The target is the UPF0122 protein H9741_08120 from Bacillota.

Target sequence: MKDLSYLRLFDTYGGLLTEHQRELCELYYMYDLSLTEIAEQKGISKQSVSDTLAKSRALLDEYEEKLHIVQPSVRTEKALQMLDEFSAAHPQFSEEIQKIAQVLRDGEEK

Starting binder sequence: SLLEYVKDLVIRLNKEPPEEQDTIKEIRGIIKKRNMTLEELKELYEFVKSLKGYDPFKKRRLLKVIDYWIKVREREQQ

Computed backbone of the complex, before any changes:
């Protein structure tokens, strides 16, 4: 089974990978192709696909260790989900809570 | 219908904590396995594109996945 935690890292840092690494990560993590399917599509060995993905995962881990972009974003997403739950439980505040949540969502887009 | 079922999964996905993987795996699995028609995939794309107040990273990811499989299916009709 694929570890989809790397999909989030790839969304953030994929631009720092080589073109080949990025293409294979997209096929594997984004589009859910198997190693065999990727090997067939790219005309390379299954082992080459596996090696490229392993190197890509190591790089994505290193980028997060040094740059720490994803963990704050994960925390913001959790906070937004808590705000949504509170808003649903307290309808009289929902409009104001959603205004606050929108500020956080807009900040993530910038 | 399968389309409506997947739309419900997309709505549920927005509310899930970041570490939850089961819903996104199910959505991707349905899209990949060709259980949906090409027309249904295109309708799903427009549904996701029109969503308001949705997590922008989840939305972008879904649109990319759906678009990829739409293009695969279109090539196979050649």
């Amino acid at each position: 089974m694929k570890d989809l935690s790397y999909l989030r890292l790839f969304d953030t840092y994929g631009g720092l990978l080589t073109e080949h690494q990025r293409e294979l990560c997209e096929l594997y993590y984004m589009y859910d192709l198997s190693l065999t399917e990727i090997a067939e599509q790219k005309g390379i060995s299954k082992q080459s696909v596996s090696d490229t993905l392993a190197k890509s995962r190591a790089l994505l881990d290193e980028y997060e260790e040094k740059l720490h972009i994803v963990q704050p974003s994960v925390r913001t997403e959790k906070a937004l989900q808590m705000l949504d739950e509170f808003s649903a439980a307290h309808p009289q505040f929902s409009e104001e809570i959603q205004k606050i949540a929108q500020v956080l969502r807009d900040g993530e887009e910038k | 219908s399968l389309l409506e079922y997947v739309k419900d999964l997309v709505i549920r996905l927005n509310k899930e904590p970041p570490e939850e993987q089961d819903t996104i795996k199910e959505i991707r699995g349905i899209i990949k396995k060709r259980n949906m028609t090409l027309e249904e995939l295109k309708e799903l794309y427009e549904f996701v594109k029109s969503l308001k107040g949705y997590d922008p990273f989840k939305k972008r990811r879904l649109l990319k996945v759906i678009d990829y499989w739409i293009k695969v299916r279109e090539r196979e009709q050649q």

Every structure and outcome below comes from a model's prediction of the interface, and none is a laboratory measurement.

## Mutant 1: E16->Y, V65->L

Binder E16, in a loop, has no steady contact with the target, while V65, on the binder's fourth helix, rests against target M30. Replacing both is predicted to impair binding. The model cannot place this mutant reliably. Leucine may crowd M30, but the tyrosine could equally be responsible, and the starting design stays.

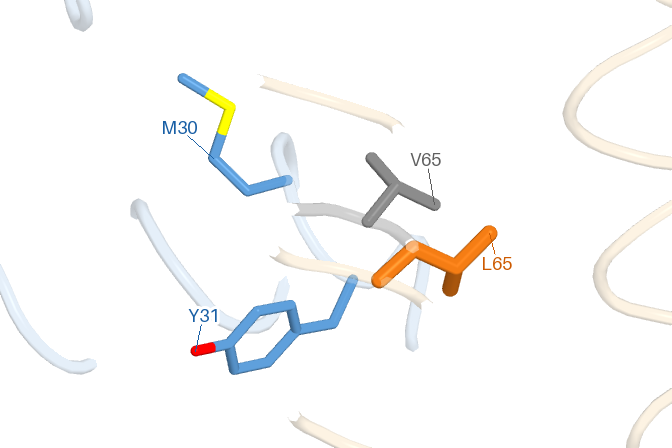
V65->L beside target M30 and Y31, with the old side chain in gray, the new one in orange and target residues in blue. Throughout, dashed lines are the polar contacts of just the one model drawn; the discussion ignores those that don't recur across predictions.

## Mutant 2: E19->D, K32->S

The binder's loop residue E19 grazes target K78. K32, on its second helix, forms a salt bridge with target E37 and a hydrogen bond to the backbone of target D32. The pair is predicted to be strongly deleterious, and no dependable binding mode emerges. Serine lacks the reach and charge for that bridge, although its effect cannot be separated from shortening E19.

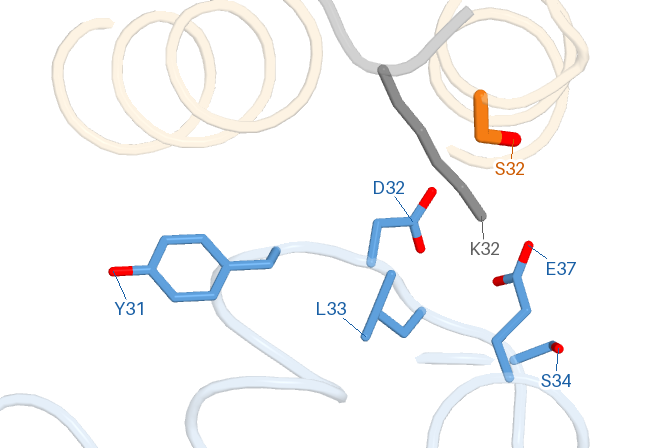
K32->S near target D32, L33 and E37.

## Mutant 3: E16->M, R28->L, P56->K, V65->E

Binder E16 and P56 have no steady partners, and V65 touches target M30. R28, on the second helix, forms a salt bridge with target D32 and a hydrogen bond to the backbone of target Y29. Predicted binding suffers severely, and the binder's placement becomes uncertain. Leucine can make neither of arginine's polar interactions, and glutamate puts a charge beside a nonpolar methionine, so either could contribute.

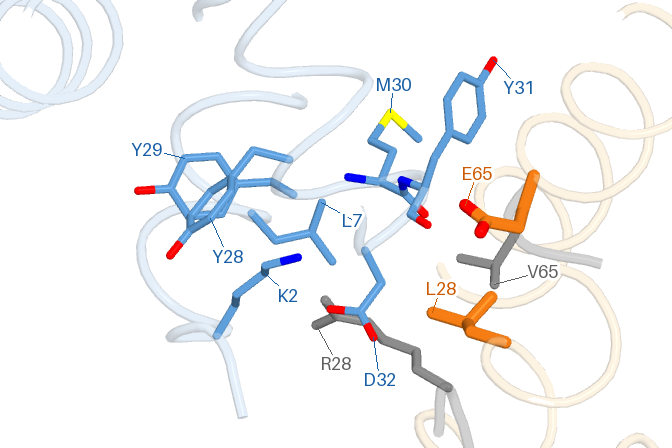
R28->L and V65->E with target Y29, M30 and D32.

## Mutant 4: K15->R, E16->S

K15, on the binder's first helix, only brushes target Q81, and its neighbor E16 has no lasting contact. These substitutions are predicted to be deleterious. Neither new residue engages the target, yet the binder shifts: R28 gains a salt bridge with target E37 and trades its backbone hydrogen bond from target Y29 to D32. The local contacts do not explain the decline.

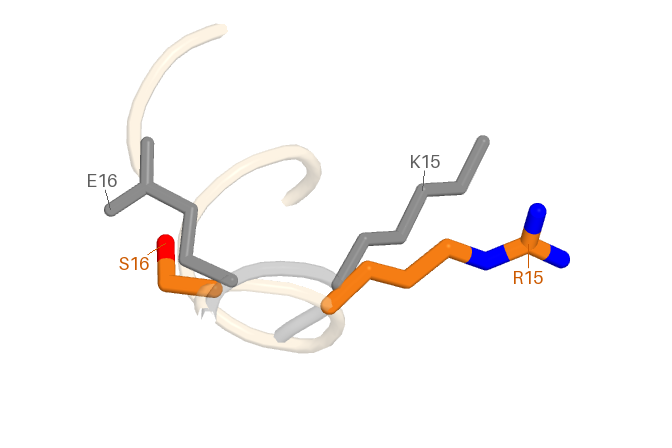
K15->R and E16->S, with the old binder laid onto the new pose and no target residue close enough to draw.

## Mutant 5: P18->I, K32->G, P56->V, Y68->V

Binder P18 lies against target K78, K32 pairs with target E37, and P56 has no steady contact. Y68, on the fourth helix, nestles among target L27, Y31 and L33. The mutant is predicted to impair binding greatly, and the model finds no convincing complex. Valine probably covers too little of that hydrophobic patch, while glycine may loosen the second helix.

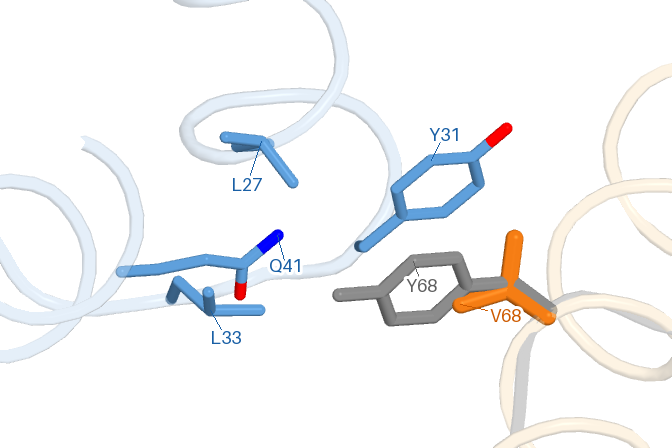
Y68->V near target L27, Y31 and L33, with the mutant laid onto the earlier design's pose.

## Mutant 6: K58->Y, K64->V

On the binder's fourth helix, K58 has no steady partner and K64 leans on target M30. The prediction is deleterious, with an uncertain binding mode. Lysine's long carbon chain may cover methionine better than a short, branched valine does, though the tyrosine's share is unknown.

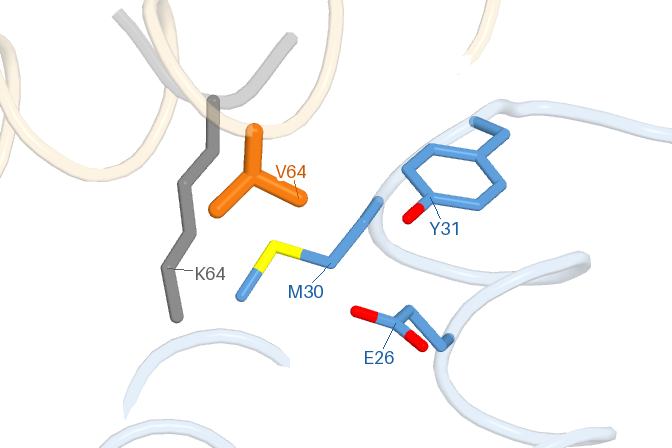
K64->V beside target E26, M30 and Y31.

## Mutant 7: K32->T, D55->N

Binder K32 engages target D32 and E37, while the loop residue D55 sits close to the like charge of target E77. This combination is predicted to improve binding greatly, and it becomes the best design so far.

T32 still touches target D32 but gives up the salt bridge and the backbone hydrogen bond. N55 makes only glancing contact with E77. Elsewhere, binder Q21 and K25 gain hydrogen bonds to target D3 and the K2 backbone, respectively. Relief of charge repulsion at position 55 is a plausible reason, though neither substitution is tested alone. The bridge from K32 is evidently not essential in the model.

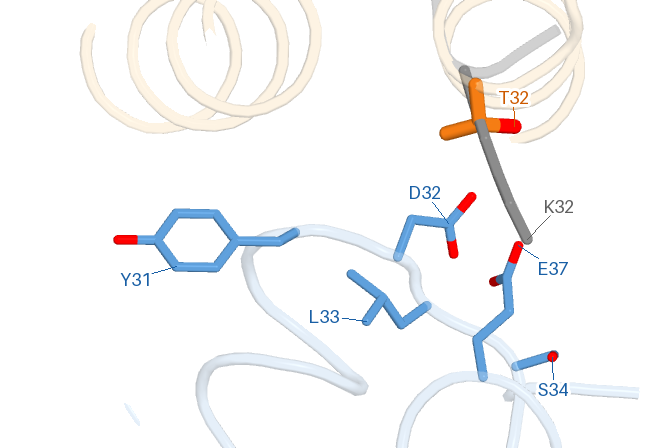
K32->T near target D32, S34 and E37.

## Mutant 8: K25->E, R60->I

In the best design so far, K25 touches target L4 and donates a hydrogen bond to the backbone of target K2, and R60 forms a salt bridge with target D11. Changing both is predicted to be highly deleterious, leaving no trustworthy arrangement of the chains. Glutamate cannot donate that bond and isoleucine cannot pair with aspartate, so both losses may matter.

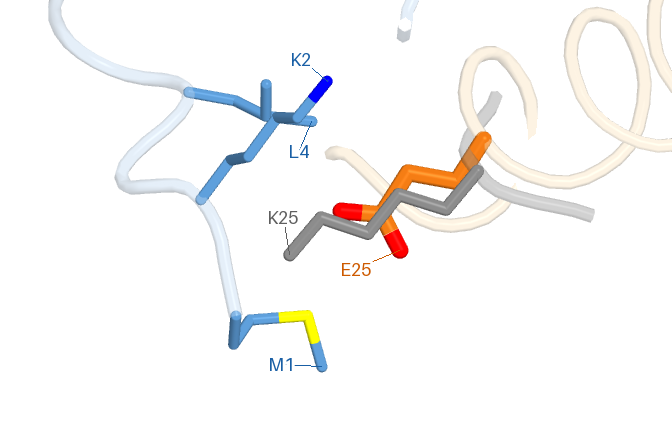
K25->E beside target M1, K2 and L4.

## Mutant 9: P17->N, K64->F, Y68->Q, W69->Y

Binder P17 skims target Q81, and K64 touches target M30. Y68 covers target L27, Y31 and L33 and hydrogen-bonds to Q41, while W69 meets target L33 and the Y31 backbone. Together the substitutions are predicted to impair binding severely, and the model cannot settle on a complex. Reshaping so much of the fourth helix's contact face, including exchanging a ring for polar glutamine, probably spoils its fit.

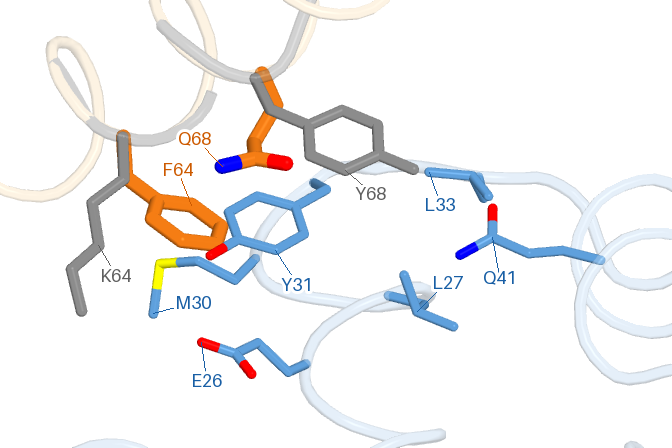
Y68->Q and K64->F near target L27, M30, Y31 and L33, with the mutant laid onto the earlier design's pose.

## Mutant 10: T32->K, R61->I

Binder T32 touches target D32. R61, on the fourth helix, contacts target L7 and pairs with D11, but also lies near the positive charge of target R8. The mutant is predicted to be beneficial and takes over as the best design so far.

The restored K32 regains its bonds to target E37 and the D32 backbone. I61 fits against target L7 and M30, and binder F57 now reaches target L7 and R8. Isoleucine likely suits this nonpolar spot and removes a repulsion, though the returning lysine may share the credit.

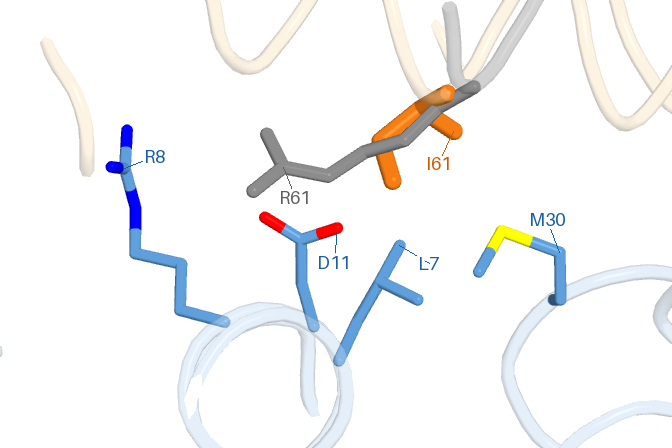
R61->I among target L7, R8, D11 and M30.

## Mutant 11: R28->L, K32->M, F57->Y, K58->D

Binder R28 now hydrogen-bonds to the backbone of target Y29 and M30, and K32 pairs with target E37. F57 lies across target L7, R8 and D11, and K58 forms a salt bridge with target E77. A large loss of binding is predicted, with no reliable placement. Stripping positive charges from beside acidic target residues is a likely cause, and D58 could bring back repulsion near E77.

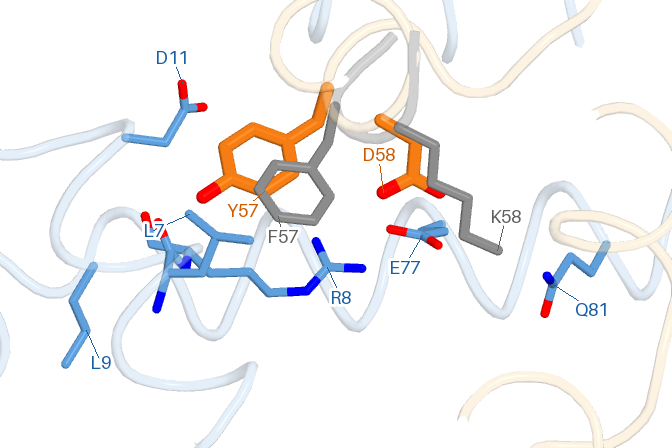
F57->Y and K58->D near target L7, R8, D11 and E77, with the mutant laid onto the earlier design's pose.

## Mutant 12: E20->P, R28->Y

Binder E20 has a faint contact with target L4, while R28 touches target D32 and bonds to the Y29 and M30 backbone. This pair is predicted to impair binding. P20 settles against L4 and Y28 still touches D32, but the backbone hydrogen bonds disappear. A rigid, uncharged ring seems a poor replacement for arginine here, although proline may also contribute.

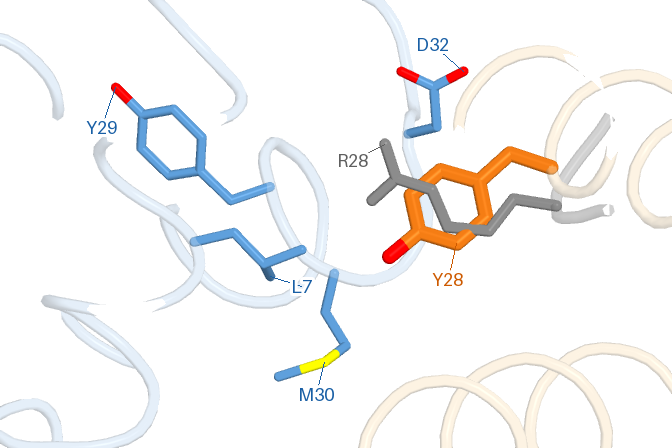
R28->Y with target Y29, M30 and D32.

## Mutant 13: E19->P, R28->Q, F57->V, W69->R

Binder E19 grazes target K78, R28 holds the target's Y29 and M30 backbone, F57 spans target L7, R8 and D11, and W69 rests on target L33. The predicted effect is strongly deleterious.

P19 just brushes target D3, and Q28 keeps both backbone hydrogen bonds. V57 touches only R8, while R69 gives up L33 for a hydrogen bond to the target's Y31 backbone. Lost aromatic packing may be the cause, as may lost charge at position 28. Preserving those backbone bonds is not enough.

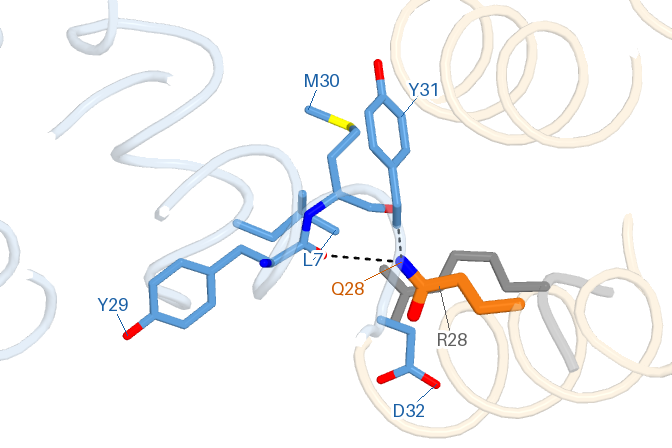
R28->Q with target Y29, M30 and D32.

## Mutant 14: I24->M, Y68->F

Binder I24 contacts target L4, and Y68 contacts target L27 and Y31. The mutant is predicted to be neutral and is not carried forward. M24 keeps the L4 contact, and F68 keeps the ring's partners while adding target L33. This suggests that the tyrosine's hydroxyl is dispensable as long as a ring covers the patch.

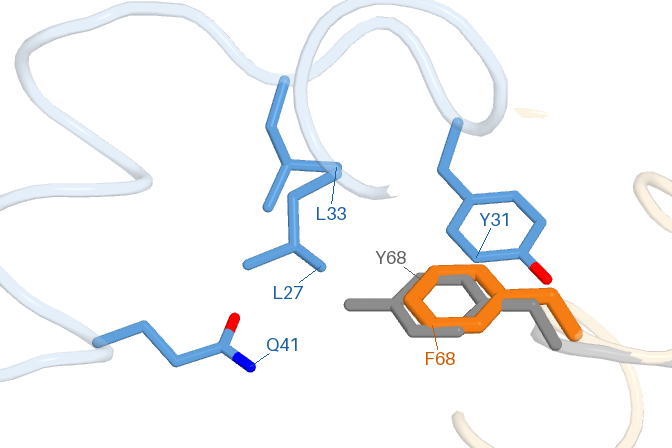
Y68->F among target L27, Y31, L33 and Q41.

## Mutant 15: P18->S, R28->H

Binder P18 sits against target V74, E77 and K78, and R28 bonds to the target's Y29 and M30 backbone. Binding is predicted to weaken. S18 has no steady contact, while H28 touches target M1, Y31 and D32 and bonds to the Y31 backbone instead. The loop probably misses proline's packing and rigidity, and histidine is shorter than arginine and mostly uncharged.

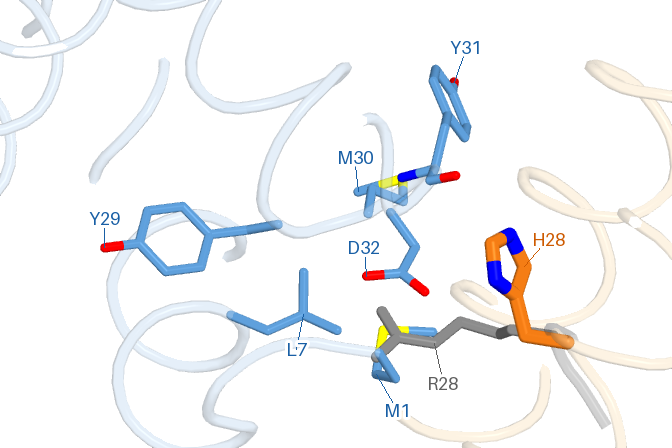
R28->H near target M1, Y31 and D32.

## Mutant 16: F57->N, Y68->L

Binder F57 covers target L7, R8 and D11, and Y68 covers target L27 and Y31. Replacing both rings is predicted to be deleterious. N57 keeps R8 and forms hydrogen bonds to target S73, E77 and E108, while L68 exchanges target L27 for E26 and M30. Binder I61 and W69 also lose target M30 and L33, respectively. The new polar bonds apparently fail to repay the lost hydrophobic packing.

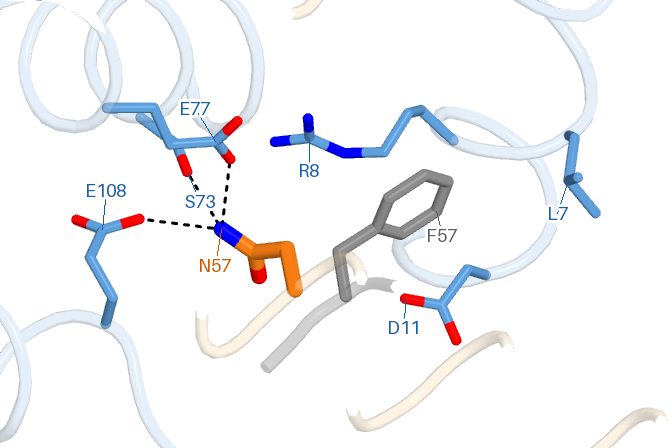
F57->N with target L7, R8, D11, S73, E77 and E108.

## Mutant 17: D8->E, L13->A, Q21->L, F47->Y

Binder D8 and L13, on the first helix, and F47, on the third, have no steady target contacts. Q21, on the second helix, touches target L4. The set is predicted to improve binding, and all four substitutions are kept.

L21 lies against L4, a natural hydrophobic pairing, while the other new residues still make no steady contact. The backbones of binder N14 and K15 gain hydrogen bonds to target Q81, and that of P18 gains one to target R8. Leucine may help directly, or the others may reposition the loop, so none earns the credit alone.

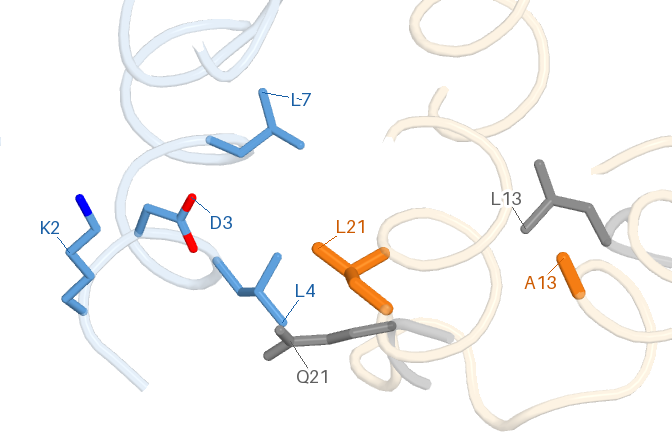
Q21->L and L13->A, shown with target K2, D3, L4 and L7.

## What this target wants from a binder

The best design overall is mutant 17, which carries D8->E, L13->A, Q21->L, F47->Y, D55->N and R61->I. Its interface is modelled with confidence, and it is predicted to bind far better than the starting design.

Final binder sequence: SLLEYVKELVIRANKEPPEELDTIKEIRGIIKKRNMTLEELKELYEYVKSLKGYNPFKKRILLKVIDYWIKVREREQQ

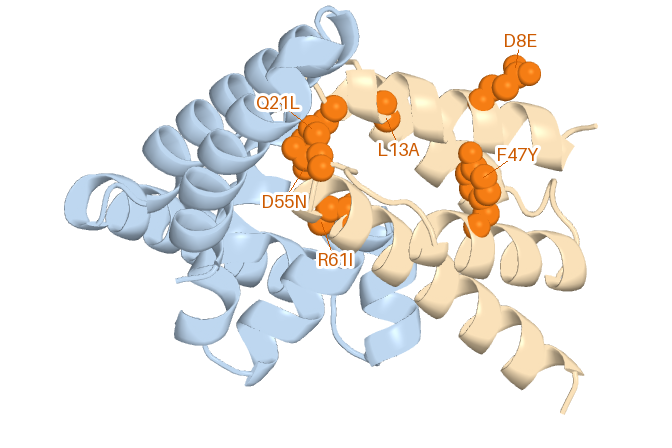
The final complex, with the target in pale blue, the binder in pale orange and side chains that differ from the start as orange spheres.

The predictions favor a largely hydrophobic face on the binder's fourth helix: F57 and I61 against target L7, with I61, K64 and V65 around target M30. They also favor tyrosine or phenylalanine at position 68 over target L27 and Y31, and W69 on target L33. On the second helix, L21 and K25 cover target L4.

Around this core, the model prefers positive side chains facing the target's acids: R28 at target D32, R60 at target D11 and, less strictly, K32 at target E37. Neutral N55 hydrogen-bonds to target E77. Binder P18 rests against target E77 and K78, while the backbone of binder residues 14 to 16 holds target Q81.

The predictions argue against acidic side chains near target E77, positive charge at binder position 61 near target R8, replacing R28 or P18, and exchanging the interface's aromatic rings for smaller or polar groups. Because every mutant combines substitutions, each of these preferences remains an inference.